# Side-chain changes in a minibinder against a CheY-like receiver protein

The target is a CheY-like receiver protein from Alphaproteobacteria.

Target sequence: MRPDIANDVTVLIVEDEPLVLDMISQELTDQGFSVLEADTAEAALSIIQSGQSVDVLFTDIRLPGEMDGWRLAATVRECKPELPVIYATGYTVERAEQVPGSVFLKKPYRPSAIAETIRTLMGAGNGRAN

Starting minibinder sequence: HIKTEEEKEFRFKLRTFQHGVVLFLGLIKEEGIKIKSKEDLFKKSKEFLLANEDYGEPIKEDPKTFDMAFELFYKKVFE

The two are predicted to dock like this:
């Protein structure tokens, strides 16, 4: 069941537009995920460094402040080398900076596509027997 | 009743269109695009979504519902 595969998964959402952040958080919560929110890369790093459980990073590439989503993901991967990363992109971007194994969601993605992507990256839920 | 099923489909479509407009609003903030008026936002958001595979065909099939979704979004967010 979909709620079962999400039960132990925490998604860190990094998005500076409050309406978009609320939309994503609501969708993932409705799908059974736990959600942590950050509106800057620096806030996201603080959450990860606090020792809170984070199983997936979902980040815009363009963020306010000094650190963008590219650098955020790279920095996070130094601490969590295998953390799944999803980048949200608005335009065609040069992919030179993406961390290995990461994926892109091109705007306007359907909000449901976020959960679908997470399940694919994590190899589907609690097991095939269910 | 039939109204329950049709109401669910209508509400889903309305929510879908509103999500598209919200995503466009986030994109213009990200890109520094300025919106001059309600009408400008309507026109640009519709053009953006019409060009997308997931939103374009549903809008073409039911433009009146898209218009309503935009009006409700705008009222909720800006008024």
């Amino acid at each position: 069941m979909r709620p079962d595969i999400a039960n132990d998964v925490t998604v860190l959402i990094v998005e500076d537009e409050p309406l978009v952040l609320d939309m994503i958080s609501q969708e993932l919560t409705d799908q059974g995920f736990s959600v942590l929110e950050a509106d800057t890369a620096e806030a996201a790093l603080s959450i990860i460094q606090s020792g809170q459980s984070v199983d997936v990073l979902f980040t815009d590439i363009r963020l306010p402040g000094e650190m963008d989503g590219w650098r955020l993901a790279a920095t996070v991967r130094e601490c969590k080398p295998e953390l799944p990363v999803i980048y949200a992109t608005g335009y065609t971007v040069e992919r030179a900076e993406q961390v290995p194994g990461s994926v892109f969601l091109k705007k306007p993605y359907r909000p449901s596509a976020i959960a679908e992507t997470i399940r694919t990256l994590m190899g589907a839920g609690n097991g095939r027997a269910n | 009743h039939i109204k329950t099923e049709e109401e669910k489909e209508f509400r889903f479509k309305l929510r879908t269109f509103q999500h598209g407009v919200v995503l466009f609003l986030g994109l213009i903030k990200e890109e520094g695009i300025k919106i001059k008026s309600k009408e400008d936002l309507f026109k640009k958001s519709k053009e953006f979504l019409l060009a997308n595979e997931d939103y374009g065909e549903p809008i073409k099939e039911d433009p009146k519902t898209f218009d309503m979704a935009f009006e409700l979004f705008y009222k909720k967010v800006f008024e």

All structures and outcomes here are computed predictions, and none has been tested by experiment.

## The first helix and its polar contacts

The first candidate makes the change Glu31Met in the binder's first helix, where the glutamate rests against the target's Tyr91. Predicted binding is worse than that of the starting sequence, which remains the working design. The model cannot place the variant reliably. An acidic side chain may suit this spot near the target's positively charged Arg62.

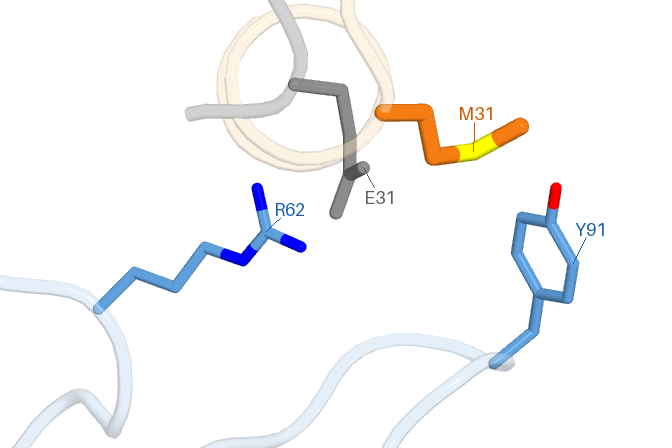
Glu31Met, with the old side chain in gray, the new one in orange, and target residues Arg62 and Tyr91 in blue. Dashes in these pictures mark polar contacts in a single prediction; a bond that most other predictions lack is treated as absent in the text.

The next candidate combines Arg15Lys, Glu30Ile and Leu49Tyr. Arg15 forms salt bridges with the target's Glu27 and Asp30, Glu30 touches target Arg62 near the like-charged Asp60, and Leu49 meets target Pro108. The model suggests that these changes lower affinity, so they are dropped. No dependable pose emerges. Lysine's shorter reach could weaken the salt bridges, but any of the changes may be responsible.

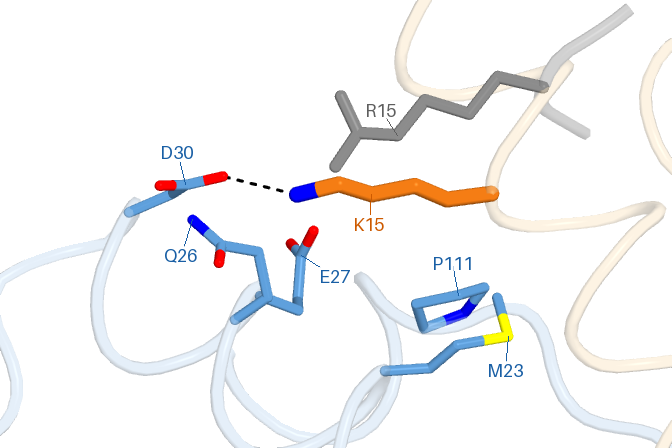
Arg15Lys beside target residues Met23, Gln26, Glu27, Asp30 and Pro111.

Glu31Lys reverses the charge of the binder residue lying against the target's Tyr91. In the prediction, this variant performs worse than the working design and is set aside. Its placement is uncertain, but losses with both a neutral and a positive replacement are consistent with a preference for the acid.

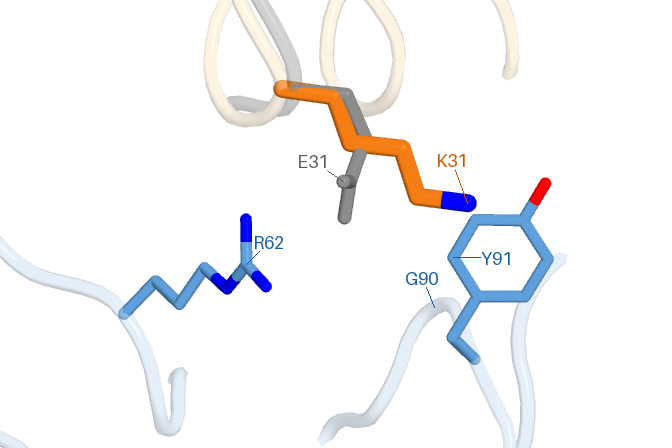
Glu31Lys laid onto the earlier design's pose, near target Arg62, Gly90 and Tyr91.

## The hydrophobic patch and neighboring loops

Val22Leu enlarges a first-helix residue that sits on the target's Leu19, Val20 and Met23. Computed binding is better than that of the working design, and the change is kept. Leucine touches the same residues and probably fills this hydrophobic patch more fully. Nearby, the binder's Gln18, His19 and Leu23 gain contacts with target Met23, Tyr109 and Lys107, respectively, although binder Asp54 loses its salt bridge to target Arg110.

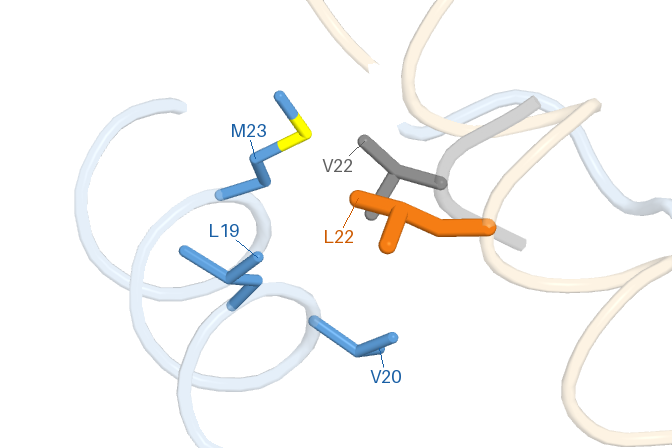
Val22Leu against target Leu19, Val20 and Met23.

Lys3Glu, Leu27Tyr and Asp54Asn come together. Lys3 has no lasting contact with the target, Leu27 touches its Gly90, Tyr91 and Lys107, and Asp54, in a binder loop, leans on its Arg110. The model suggests that affinity is far higher than before, and all three changes enter the working design.

Glu3 stays out of the interface, Tyr27 lies against target Tyr91, and Asn54 keeps the Arg110 contact while hydrogen bonding to the backbone of target Pro108. The binder's Arg11 also gains a salt bridge to target Asp30, Phe12 reaches that same residue, and Arg15 meets target Gln26. Asparagine can donate a hydrogen bond where aspartate cannot, which may help, but its contribution is not isolated.

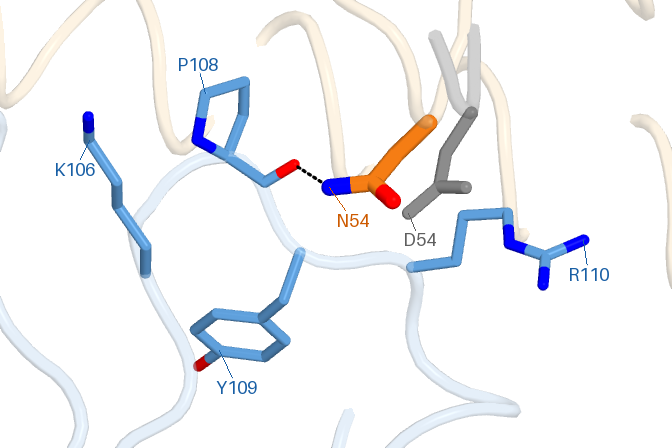
Asp54Asn beside target Lys106, Pro108, Tyr109 and Arg110.

## Around the target's Pro108

Phe48Trp enlarges a ring in the binder's second helix that touches the target's Tyr91 and Pro108. The variant is predicted to perform on par with the working design, so phenylalanine stays. Tryptophan keeps the proline contact and loses the tyrosine, suggesting that either ring covers the proline adequately.

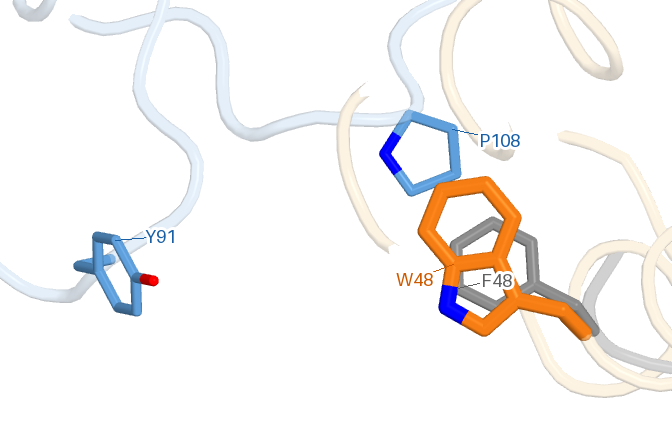
Phe48Trp with target Tyr91 and Pro108.

Phe48Val puts a small, branched side chain in place of the same ring, against target Tyr91 and Pro108. Modelled binding is far worse than that of the working design, and the change is rejected. The model finds no convincing arrangement for the complex. Since tryptophan is tolerated, valine probably lacks the reach or the flat face that this position needs.

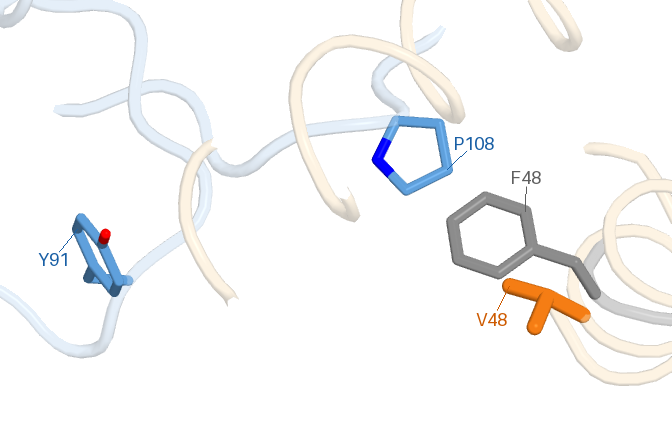
Phe48Val with target Tyr91 and Pro108.

Leu49Lys alters the next binder residue, which also rests on target Pro108. The model suggests a large drop in affinity, so leucine is retained. The new contacts cannot be read reliably, but a charged side chain is plausibly a poor partner for proline's nonpolar ring.

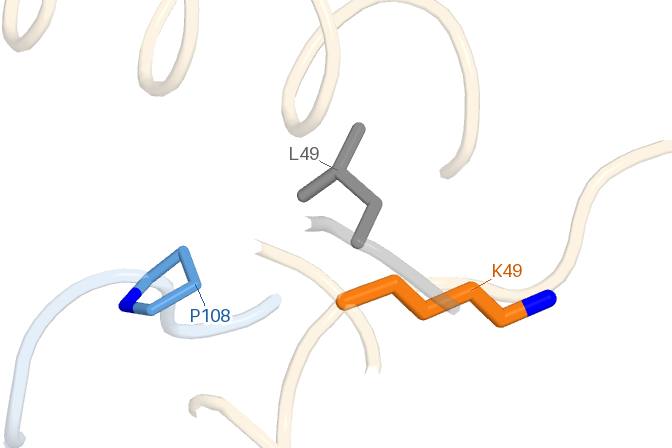
Leu49Lys laid onto the earlier design's pose, beside target Pro108.

Another candidate carries Arg15Leu, Leu23Met and Tyr55Ser. Arg15 bridges to the target's Glu27 and Asp30 while lying along its Met23 and Gln26. Leu23 touches target Lys107 through Tyr109, and Tyr55 covers target Pro108 through Arg110, with a hydrogen bond to the Tyr109 backbone. In the calculation, this variant performs far worse than the working design and is discarded. It has no trustworthy pose. Removing the arginine's charge and the tyrosine's ring could both be costly, though the three effects cannot be separated.

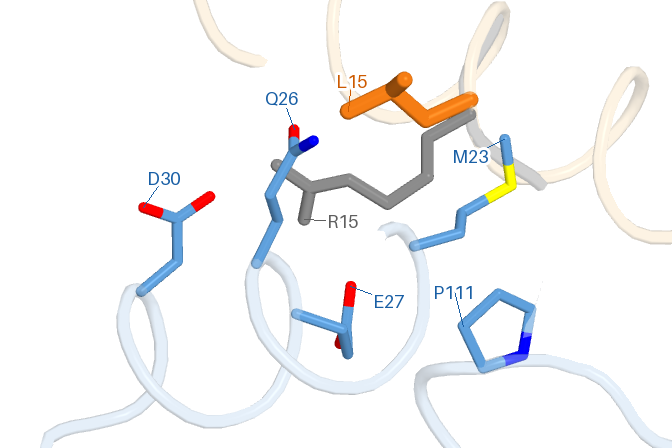
Arg15Leu laid onto the earlier design's pose, near target Met23, Gln26, Glu27 and Asp30.

Phe12Tyr, Leu22Trp and Asn52Met are applied together. Phe12 touches target Asp30, Leu22 sits on target Leu19, Val20 and Met23, and the loop residue Asn52 meets target Pro108. Expected binding is far poorer than that of the working design, and none of the changes is kept. The binding geometry is unresolved. Tryptophan may overfill a patch that suits leucine, but the other changes could matter as much.

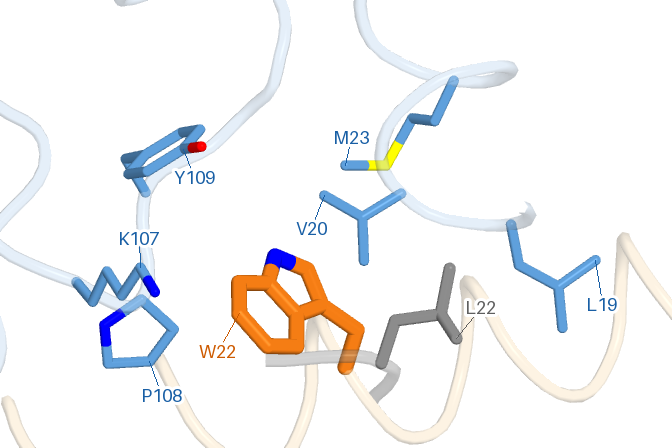
Leu22Trp among target Leu19, Val20, Met23, Lys107, Pro108 and Tyr109.

Asn52Leu changes only that binder loop residue beside target Pro108. The model suggests that it leaves affinity much lower, so asparagine stays. With no reliable complex, contacts cannot explain the loss. Both candidates with a hydrophobic residue here fare badly, so the small polar amide may help shape the loop.

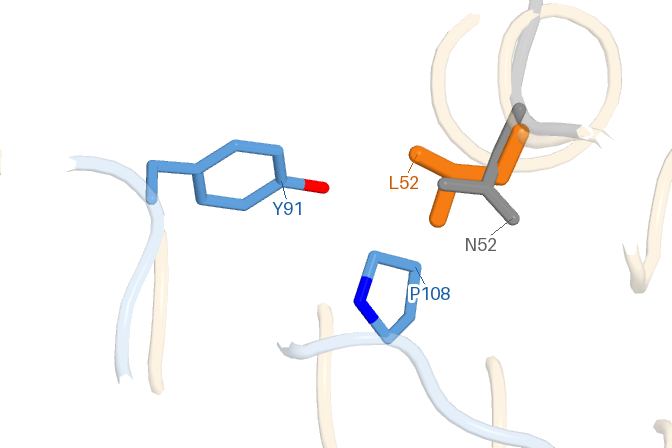
Asn52Leu laid onto the earlier design's pose, near target Tyr91 and Pro108.

## The Met23 surface and the interface rim

Phe73Ile changes a residue in the binder's fourth helix that has no persistent contact with the target. The variant is predicted to outperform the working design and takes its place. Ile73 only grazes target Met23. Elsewhere, binder Phe12 reaches target Glu27 and binder Lys76 reaches target Leu19, while binder His19 loses touch with Met23. The benefit may be indirect, through a shift in how the binder's helices settle together.

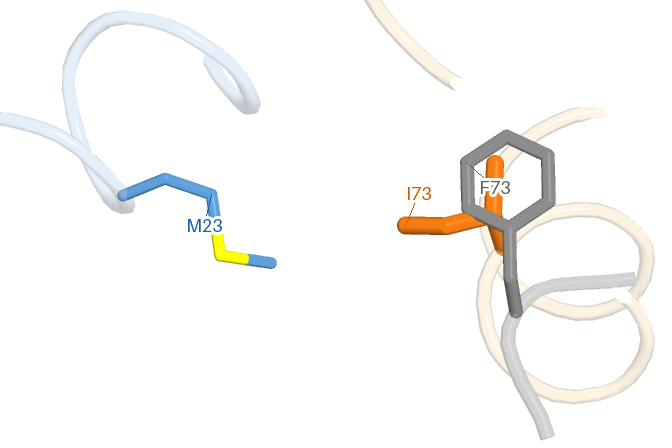
Phe73Ile near target Met23.

His19Phe replaces a first-helix residue that touches the target's Tyr109 and Pro111 and hydrogen bonds to the Tyr109 backbone. Predicted binding is worse than that of the working design, so histidine remains. Phenylalanine still touches both and adds target Val20, Met23 and Ile24, but cannot form the hydrogen bond. The binder's Arg11 and Phe12 also lose their contacts with the target's acidic residues. Broader nonpolar contact apparently does not repay these losses.

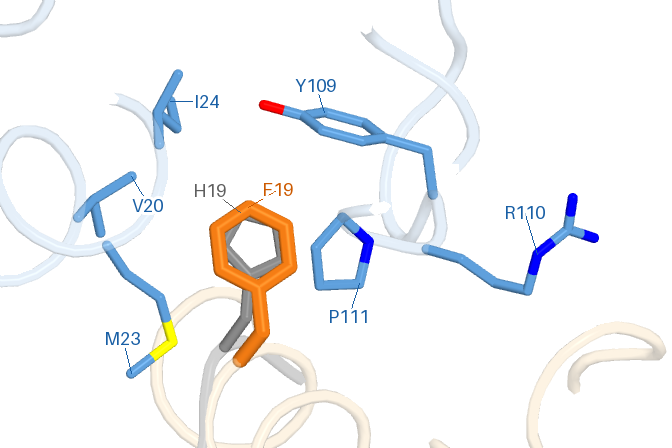
His19Phe among target Val20, Met23, Ile24, Tyr109, Arg110 and Pro111.

Phe48Trp returns, now alongside Ile73, with the phenylalanine still touching target Tyr91 and Pro108. The model suggests that affinity stays about where it was, and the change is not adopted. Tryptophan again keeps only the proline contact, while binder Glu30 gains one with target Arg62. The larger ring seems to fit without adding an advantage.

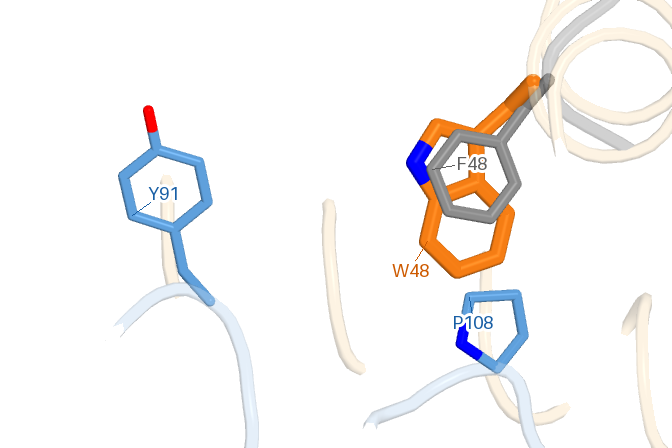
Phe48Trp beside target Tyr91 and Pro108.

Lys76Leu removes a charge from the binder's fourth helix, where the lysine lies on target Leu19. In the prediction, the variant performs on par with the working design, which keeps its lysine. Leucine makes the same contact, so the carbon chain of lysine probably supplies enough nonpolar surface already.

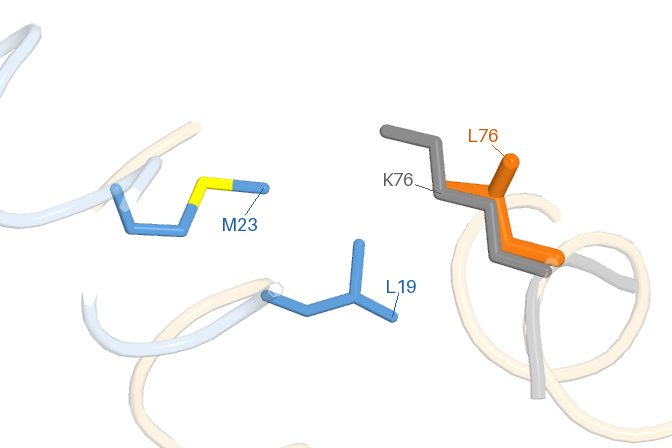
Lys76Leu near target Leu19 and Met23.

Phe12Ala, Lys29Arg and Glu30Asp all fall in the binder's first helix. Phe12 rests on the target's Glu27 and Asp30, while Lys29 and Glu30 just brush its Glu17 and Arg62, respectively. Computed binding is level with that of the working design, which stays unchanged. Ala12 no longer holds a target contact, whereas Arg29 and the binder's new Asp30 form salt bridges to target Glu17 and Arg62. Gains and losses may cancel, or these peripheral contacts may each be worth little.

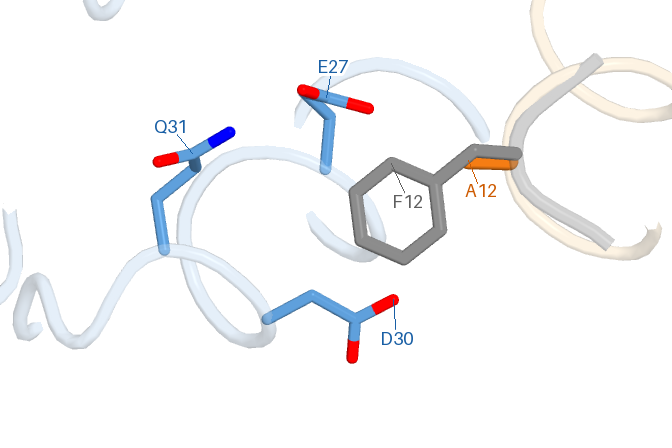
Phe12Ala beside target Glu27, Asp30 and Gln31.

Asn54Trp replaces the binder loop residue that hydrogen bonds to the target's Pro108 backbone and touches its Arg110. The model suggests that affinity falls sharply, and asparagine is retained. Tryptophan still meets Arg110 but loses the hydrogen bond. Binder His19 regains target Met23 and binder Glu30 bridges to target Lys107, yet Arg11 and Phe12 let go of the target's acids. The bulky ring may both remove an anchor and shift the binder.

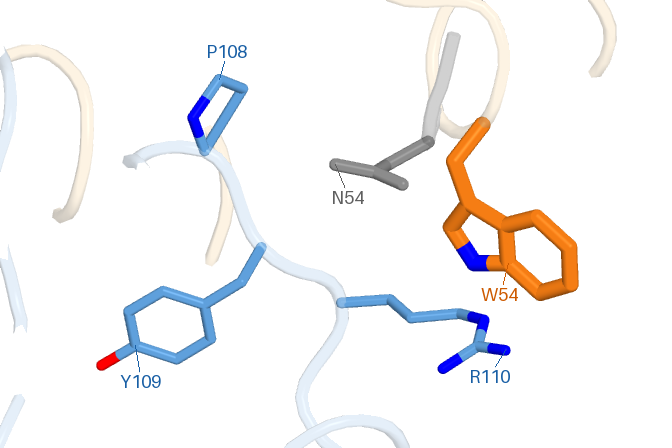
Asn54Trp beside target Pro108, Tyr109 and Arg110.

Gln18Ile puts a hydrophobic side chain in the first helix, where glutamine touches target Met23. The variant is expected to perform about as well as the working design and is not carried forward. Isoleucine keeps the contact, and binder His19 gains one with Met23, but Leu22 loses its own and Phe12 leaves target Glu27. Packing appears to be redistributed with no net gain.

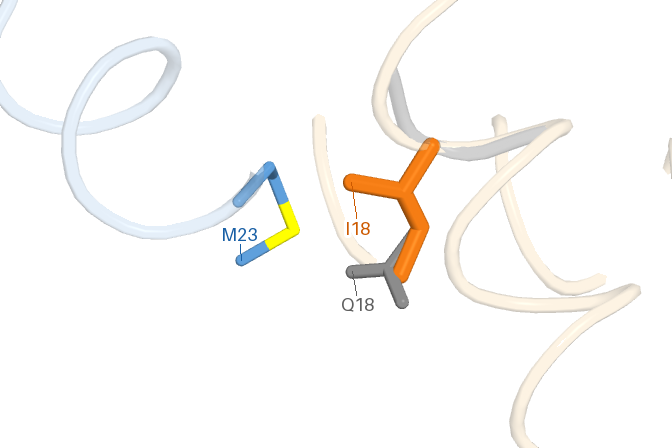
Gln18Ile against target Met23.

## The whole interface

The best design overall carries Lys3Glu, Val22Leu, Leu27Tyr, Asp54Asn and Phe73Ile. It is predicted to bind far better than the start, and its interface is modelled with confidence.

Final sequence: HIETEEEKEFRFKLRTFQHGVLLFLGYIKEEGIKIKSKEDLFKKSKEFLLANENYGEPIKEDPKTFDMAFELIYKKVFE

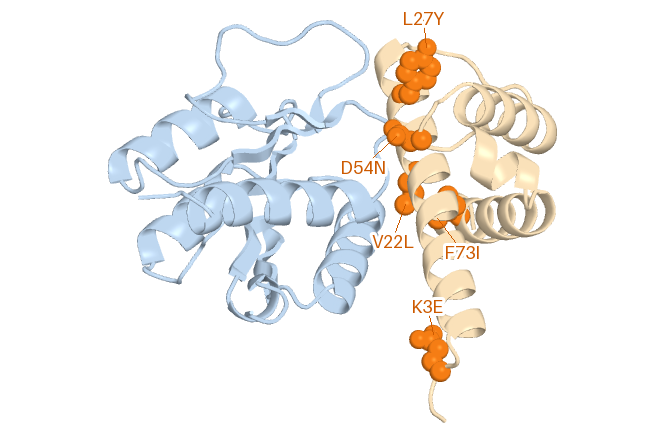
The final complex, with the target in pale blue, the binder in pale orange, and side chains that differ from the start as orange spheres.

Along the target's helix, the predictions favor a medium-sized aliphatic residue at binder position 22, with leucine covering Leu19, Val20 and Met23, and isoleucine over phenylalanine at binder position 73. The best design also pairs Arg11 with target Asp30 and Arg15 with both Glu27 and Asp30, and sets Tyr27 on target Tyr91, though none of these is tested alone.

Around the target's Pro108, the predictions favor an aromatic ring at binder position 48, leucine at 49 and asparagine at 52, with the binder's His19, Asn54 and Tyr55 hydrogen bonding to the backbone of that target loop. They also favor keeping the binder's Glu31, while positions 18 and 76 accept hydrophobic replacements without gain. They argue against shrinking position 48, charging 49, making 52 hydrophobic, or trading the hydrogen bonds at 19 and 54 for larger nonpolar rings.